Client: Which surface does this antibody Fv cover on its target, a PTS sugar transporter from Nocardiopsaceae?

Consultant: A helical patch rich in alanine, a neighbouring glycine loop, a tyrosine and leucine nearby, and the acidic end of the chain. All structures and binding effects here are predicted from computer models rather than measured.

Client: Here is the target sequence: MADKAAAIVAGLGGAGNIEDIEACITRLRTEVYDPGLVDEKALRAAGAHGVLVSGAVVQVVVGPEADTLTDDIHDLLD

And the starting antibody: VH: QVQLVQSGAEVKKPGASVKVSCKASGYTFTEFWIHWVRQAPGQGLEWMGYILPYDGRTKYNEKFRGKATMTSDTSASTAYMELSSLRSDDTAVYYCARESRSSGALGYWGQGTTVTVSS VL: DIVMTQSPSTLSASVGDRVTITCKASQDIGKRLAWYQQKPGKAPKLLISDADSLQSGVPSRFSGSGSGTEFTLTISSLQPDDFATYFCQQAKSLPVTFGQGTKLEIK

This is the structural model for those sequences.
Amino acid sequence: MADKAAAIVAGLGGAGNIEDIEACITRLRTEVYDPGLVDEKALRAAGAHGVLVSGAVVQVVVGPEADTLTDDIHDLLD
Amino acid sequence: QVQLVQSGAEVKKPGASVKVSCKASGYTFTEFWIHWVRQAPGQGLEWMGYILPYDGRTKYNEKFRGKATMTSDTSASTAYMELSSLRSDDTAVYYCARESRSSGALGYWGQGTTVTVSS
Amino acid sequence: DIVMTQSPSTLSASVGDRVTITCKASQDIGKRLAWYQQKPGKAPKLLISDADSLQSGVPSRFSGSGSGTEFTLTISSLQPDDFATYFCQQAKSLPVTFGQGTKLEIK
């Protein structure tokens, strides 16, 4: 979980790029400052089943562990 | 207590190289970009590039591509910048800085490393 | 590259004065602008991010405003500790660029 959380944060462009993140059932719904830093290939390598980028909103499909991953991600952020 | 501590001042001759270190503490080193910014004597600030230590990905200001090489060592929580083929106009203070949680704003700075290039 | 132009280049003022420094971007950067204070021999210190968000520990006499291409840093009542050089920085696109600086001097 922690290794997957770290990989997801890096795939979202680093901790400084994450404005907001929350779990929504099987998805991580994130708001990022710069969508150009989002690396979809890295997110898929981290285990994402899908990535949807719409402007500054990035949704990462992770499955039933979305709540746990969100908690782990918050532990990595300031 | 995010802290960035840089290596000491360097005096070099033209044609030499120098490697500046930036040791980080107080946060999760792999997850934040480290920027490098230079300041020539009496001049303003010039962005050189940044590195994400998680996997070493970098972006360079094209002005410094081929001059600067940015690396990191996650086991030592240390970022490095190497300057090659030094010239007198490379004389400057070189800073490392970590991003805030406001992408692109630089909330934490090293103390700077003065590199002096003279014949 | 996005060019950041500060005005004035040098500003002389007295303690207690209200001081305004302007930064202009060559293209629309939204609110992706930061302000820094730098004293001689020291690293820059972040004062304001996102044009108007005051950093923790920065005195409330500092404020920022603007969006798009024009931005201001205001010091409402200048204190002796505020004599320094100030830089703006855009965070919208690479390369990251800074204004040329505004030196704030005691009158």

Numbering sequentially along each chain, is heavy R101P better, worse or the same for binding?

Consultant: Far worse, by prediction. Heavy R101, in CDR-H3, hydrogen-bonds to the backbone of target A15 and I18 and rests against L77 and D78. Proline cannot donate those bonds and constrains the loop, which may explain the result, though this candidate cannot be placed reliably. The start remains the template, meaning the best design so far.

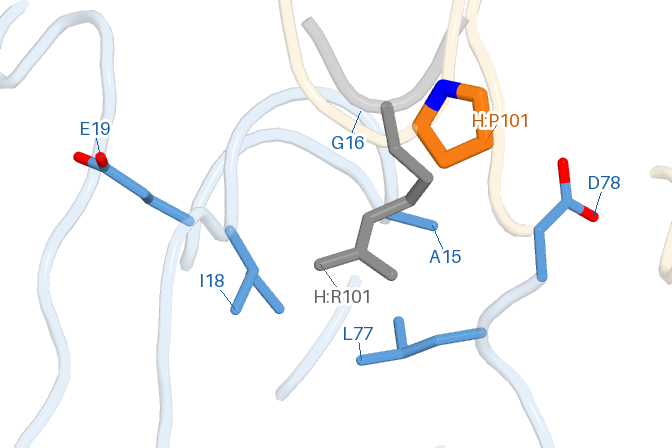
Heavy R101P laid onto the template's pose near target A15, I18, L77 and D78, with the old side chain gray, the new one orange and target residues blue. Dashes in these pictures mark polar contacts in a single prediction; a bond that most other predictions lack is treated as absent in the text.

Client: Would heavy S103H make a stronger or weaker binder?

Consultant: Much stronger, in the model. The CDR-H3 serine touches target Y33. Histidine keeps that contact, reaches target L37 and adds a backbone-to-backbone hydrogen bond with G16. Its ring probably fills space that serine leaves empty. This candidate becomes the template.

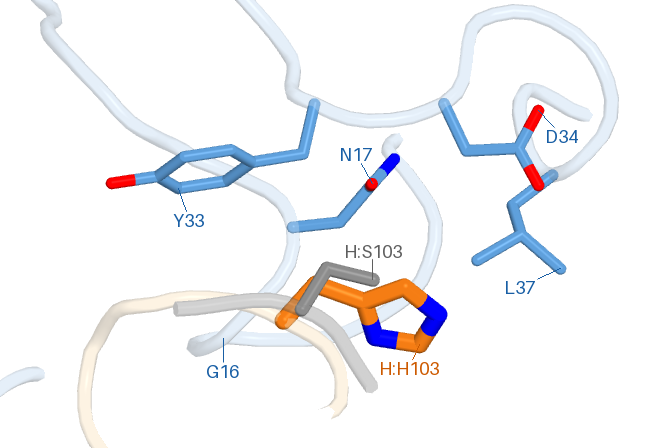
Heavy S103H beside target G16, Y33 and L37.

Client: Is binding gained or reduced with light R32I?

Consultant: Predicted binding is sharply reduced. The CDR-L1 arginine lies against target Y33, whereas isoleucine finds no lasting contact, and heavy H103 also loses target L37. A shorter, branched side chain seems unable to support this edge of the interface.

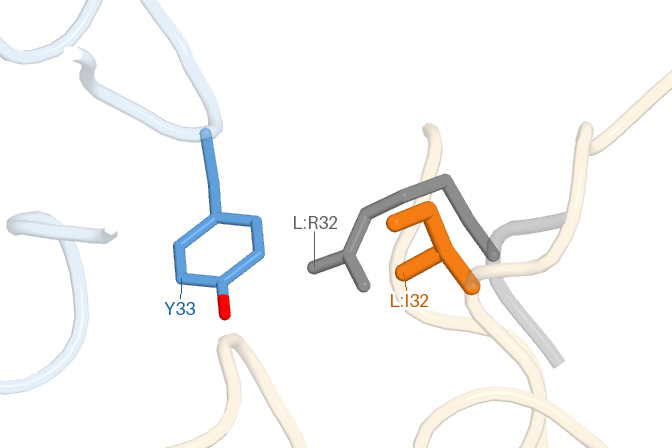
Light R32I beside target Y33.

Client: How does heavy Y54L with heavy R98Y compare with the template in affinity?

Consultant: It is expected to fall far short. Heavy Y54, in CDR-H2, covers target A6, A7 and A10, while heavy R98, in CDR-H3, forms a salt bridge with target D78. Leucine lacks the flat ring and tyrosine lacks the charge, so either could be costly. The pose is uncertain, and neither mutation can be blamed alone.

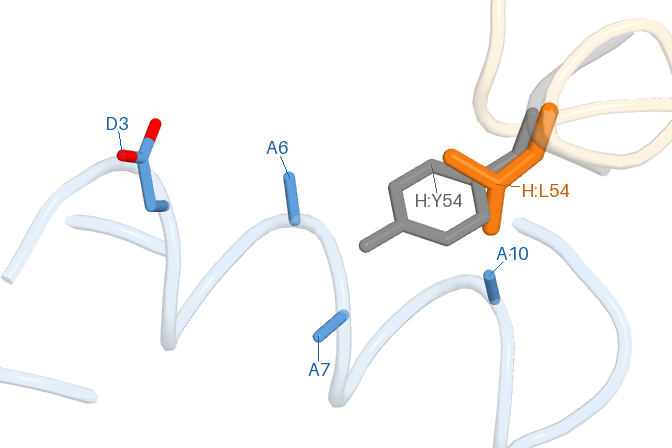
Heavy Y54L laid onto the template's pose near target A6, A7 and A10.

Client: Is the antibody a worse binder after light D50Y?

Consultant: Yes, it is predicted to bind far worse. The CDR-L2 aspartate only grazes target Y33, and tyrosine makes no consistent contact. Heavy L52 loses target G14, although heavy E99 gains packing and a hydrogen bond with target G16, and light R32 bonds to the backbone of target Y33. These mixed changes do not explain so large a drop.

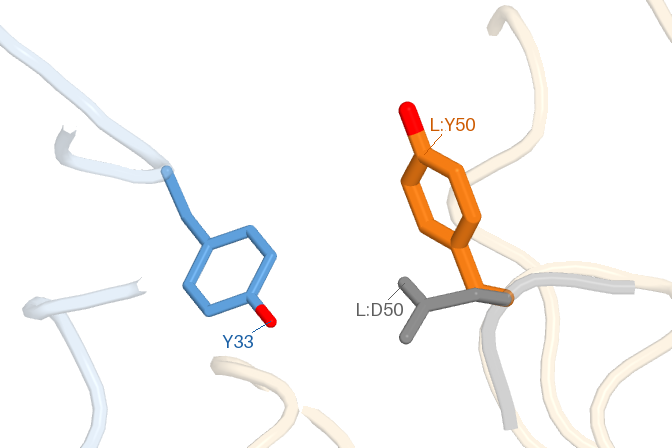
Light D50Y near target Y33.

Client: Is heavy R101Y with heavy H103I better, worse or the same?

Consultant: Far worse, as computed, with no dependable pose. Tyrosine is unlikely to reproduce the arginine's bonds to the backbone of target A15 and I18, and isoleucine may fit against target Y33 and L37 less well than the histidine ring. Their separate effects are unknown.

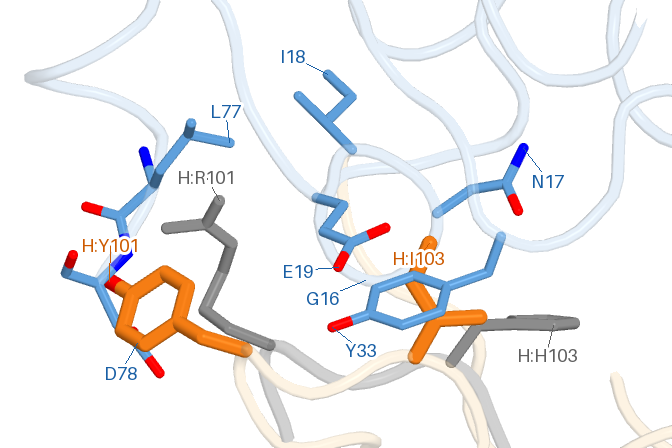
Heavy R101Y and H103I laid onto the template's pose near target G16, I18, Y33 and D78.

Client: Would heavy Y54F with heavy S100K give a stronger or weaker binder?

Consultant: Much weaker, by prediction. Phenylalanine still covers target A6, A7 and A10, and lysine in CDR-H3 brushes target G16 as serine does. Heavy R101 even gains hydrogen bonds with target E19 and Y33, so the contacts do not account for the loss. The missing hydroxyl or the added bulk and charge could be responsible.

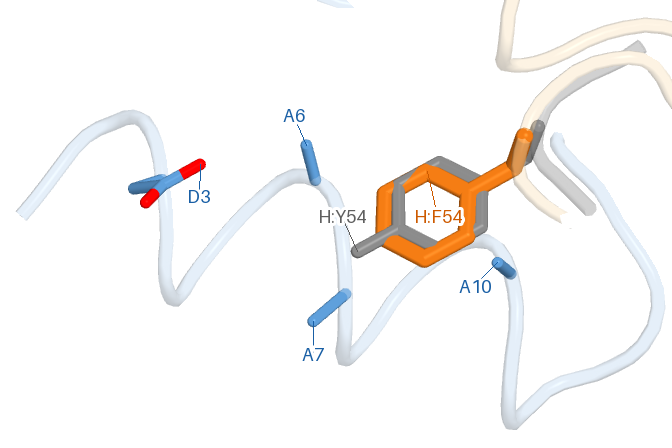
Heavy Y54F beside target A6, A7 and A10.

Client: With heavy H103 now in the template, is binding gained or reduced by heavy R101P?

Consultant: Modelled binding is again greatly reduced. The bonds to target A15 and I18 and the packing against L77 and D78 disappear, and proline holds no stable contact. The histidine apparently cannot make up for the arginine.

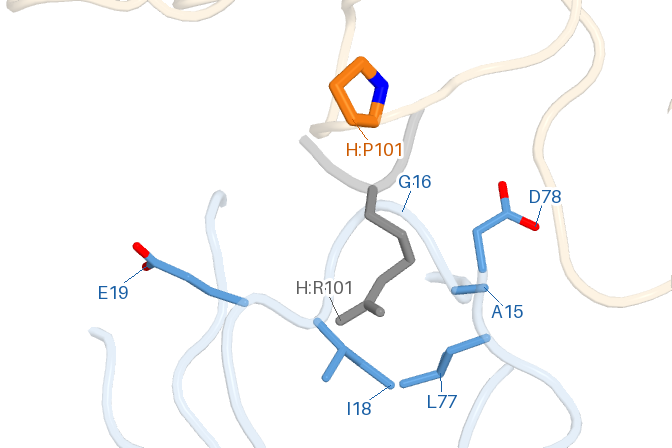
Heavy R101P near target A15, I18, L77 and D78.

Client: How does heavy R98E compare in affinity?

Consultant: Its predicted affinity falls far below the template's. The salt bridge to target D78 needs a positive partner, and glutamate would bring like charges together. Repulsion is plausible, though the model gives no reliable pose to confirm it.

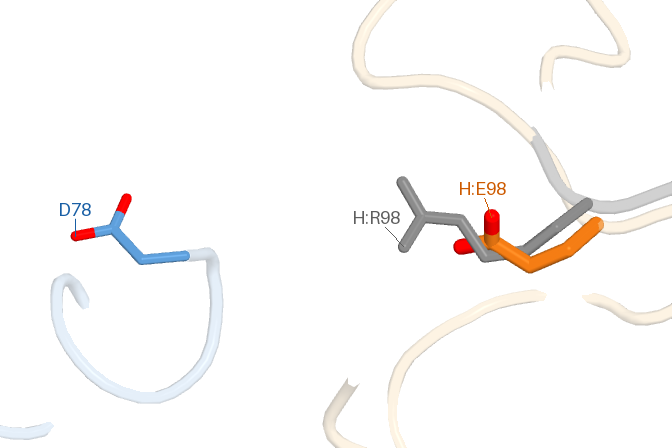
Heavy R98E near target D78.

Client: Does heavy E31V make it a worse binder?

Consultant: No, it is predicted to bind better. In CDR-H1, valine keeps the glutamate's packing against target A6 and V9 and its backbone-to-backbone bond with A15, and now nestles against A15 too. A compact nonpolar side chain probably suits this hydrophobic patch better than a charged one. This candidate becomes the template.

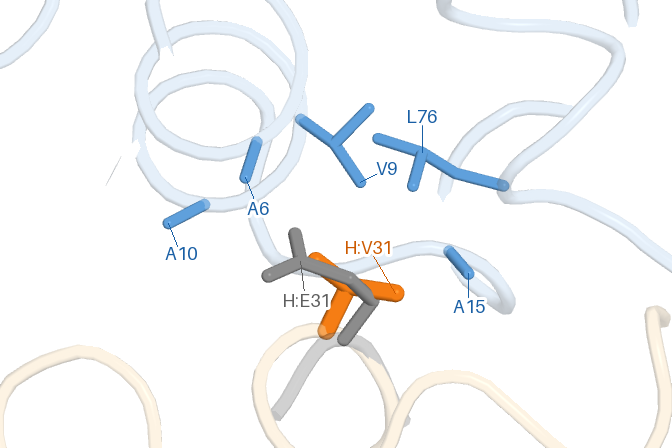
Heavy E31V beside target A6, V9 and A15.

Client: Is heavy R101P with heavy H103S better, worse or the same?

Consultant: Far worse, in the model. Of the arginine's contacts, proline retains only target D78. Serine keeps the backbone bond to target G16 but loses Y33 and L37. Elsewhere, the backbone of heavy S102 bonds to target Y33, and heavy L52 loses target G14. The earlier single mutations suggest that both changes contribute.

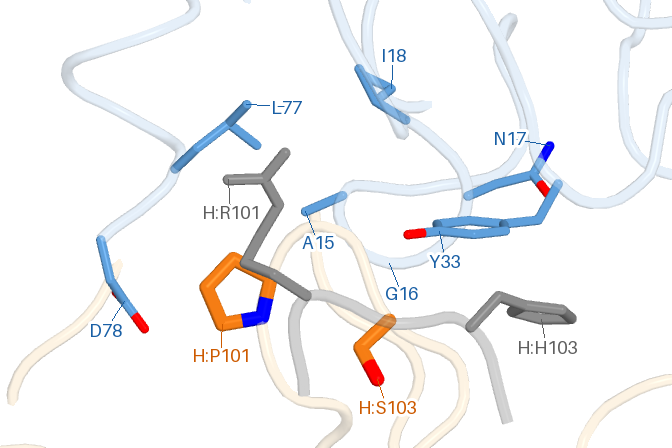
Heavy R101P and H103S near target A15, G16, I18, Y33 and D78.

Client: Would light R32M be stronger or weaker?

Consultant: Weaker, as computed. Methionine only skims target Y33, where arginine lies firmly against it, and heavy H103 again loses target L37. The drop is smaller than with isoleucine, perhaps because a long, flexible side chain is a closer substitute.

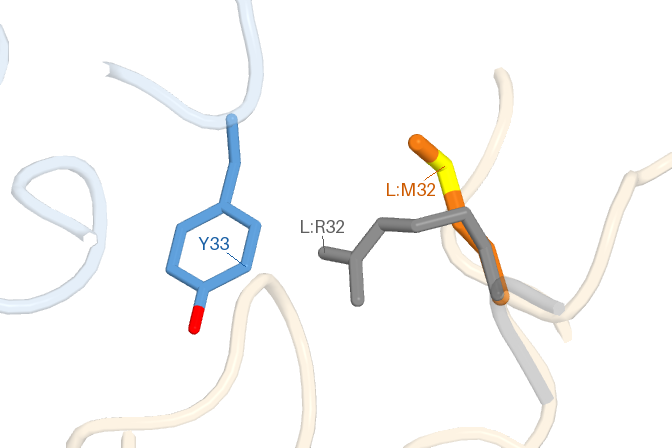
Light R32M beside target Y33.

Client: Is binding gained or reduced with heavy S100G?

Consultant: Neither; predicted binding is about unchanged. Serine and glycine both make only glancing contact with target G16, so the hydroxyl seems to contribute little. The template keeps serine.

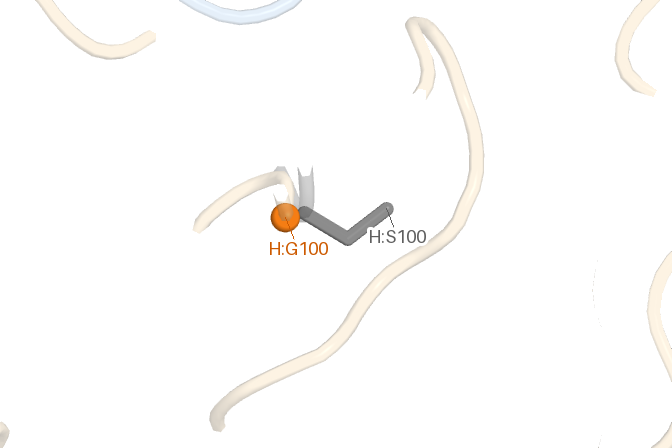
Heavy S100G, with no target residue close enough to be drawn.

Client: How does heavy G104L with heavy A105I compare with the template?

Consultant: It is predicted to outperform it. Neither CDR-H3 position keeps contact with the target before or after, but heavy W33 now reaches target L37 and heavy H103 reaches target N17. The larger side chains may shape the loop and position nearby residues, though neither mutation can be credited alone. Both are carried into the template.

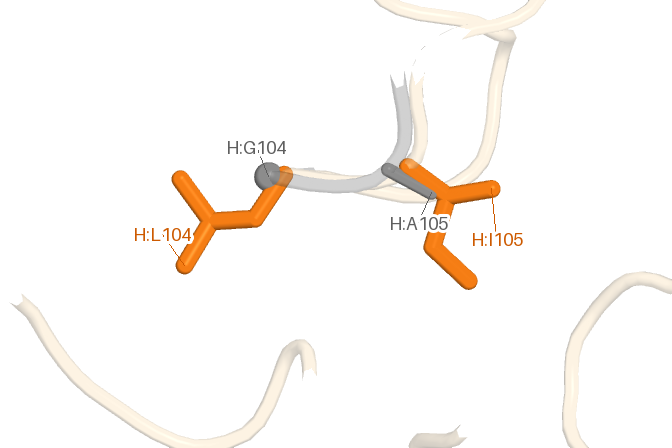
Heavy G104L and A105I, with no target residue close enough to be drawn.

Client: Is it a worse binder after heavy S100N?

Consultant: No, it is expected to bind about the same. Asparagine, like serine, scarcely meets target G16, which suggests that a modest neutral side chain is tolerated here. The template keeps serine.

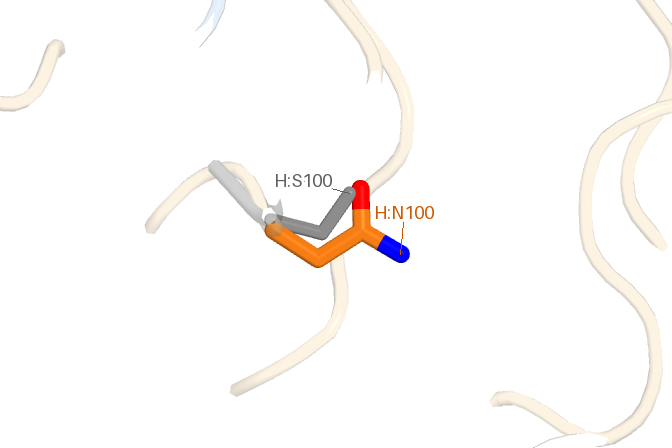
Heavy S100N, with no target residue close enough to be drawn.

Client: Which candidate is best overall?

Consultant: The one carrying heavy E31V, S103H, G104L and A105I. It is predicted to bind far better than the start, and its interface is modelled with confidence.

Its sequence is: VH: QVQLVQSGAEVKKPGASVKVSCKASGYTFTVFWIHWVRQAPGQGLEWMGYILPYDGRTKYNEKFRGKATMTSDTSASTAYMELSSLRSDDTAVYYCARESRSHLILGYWGQGTTVTVSS VL: DIVMTQSPSTLSASVGDRVTITCKASQDIGKRLAWYQQKPGKAPKLLISDADSLQSGVPSRFSGSGSGTEFTLTISSLQPDDFATYFCQQAKSLPVTFGQGTKLEIK

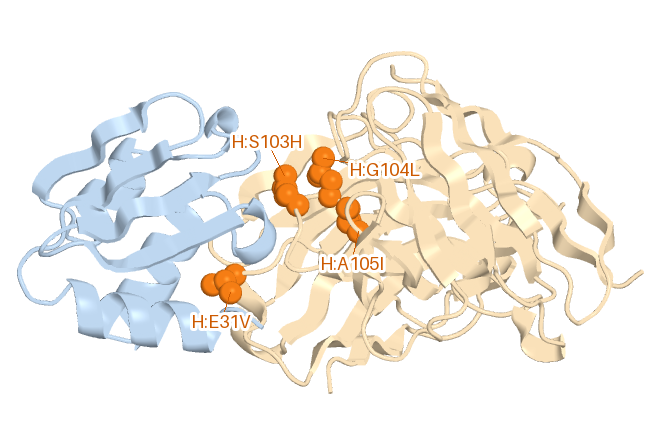
The whole final complex, with the target pale blue, the binder pale orange and the side chains that differ from the start as orange spheres.

Client: What does this target want from a binder?

Consultant: The predictions favor arginine at heavy 101, to bond with the backbone of target A15 and I18, and at heavy 98, to pair with target D78. Around target Y33 they favor histidine at heavy 103 and arginine at light 32. The alanine-rich patch suits a small hydrophobic residue at heavy 31, alongside heavy F32, L52 and Y54, while heavy W33 and R57 bond to the target backbone. Leucine and isoleucine together at heavy 104 and 105 appear to help indirectly, and heavy 100 accepts serine, glycine or asparagine.

They argue against proline at heavy 101, a negative charge at heavy 98, isoleucine or methionine at light 32, and tyrosine at light 50. Replacing heavy Y54 or putting lysine at heavy 100 also calls for caution, although those mutations appear only in pairs.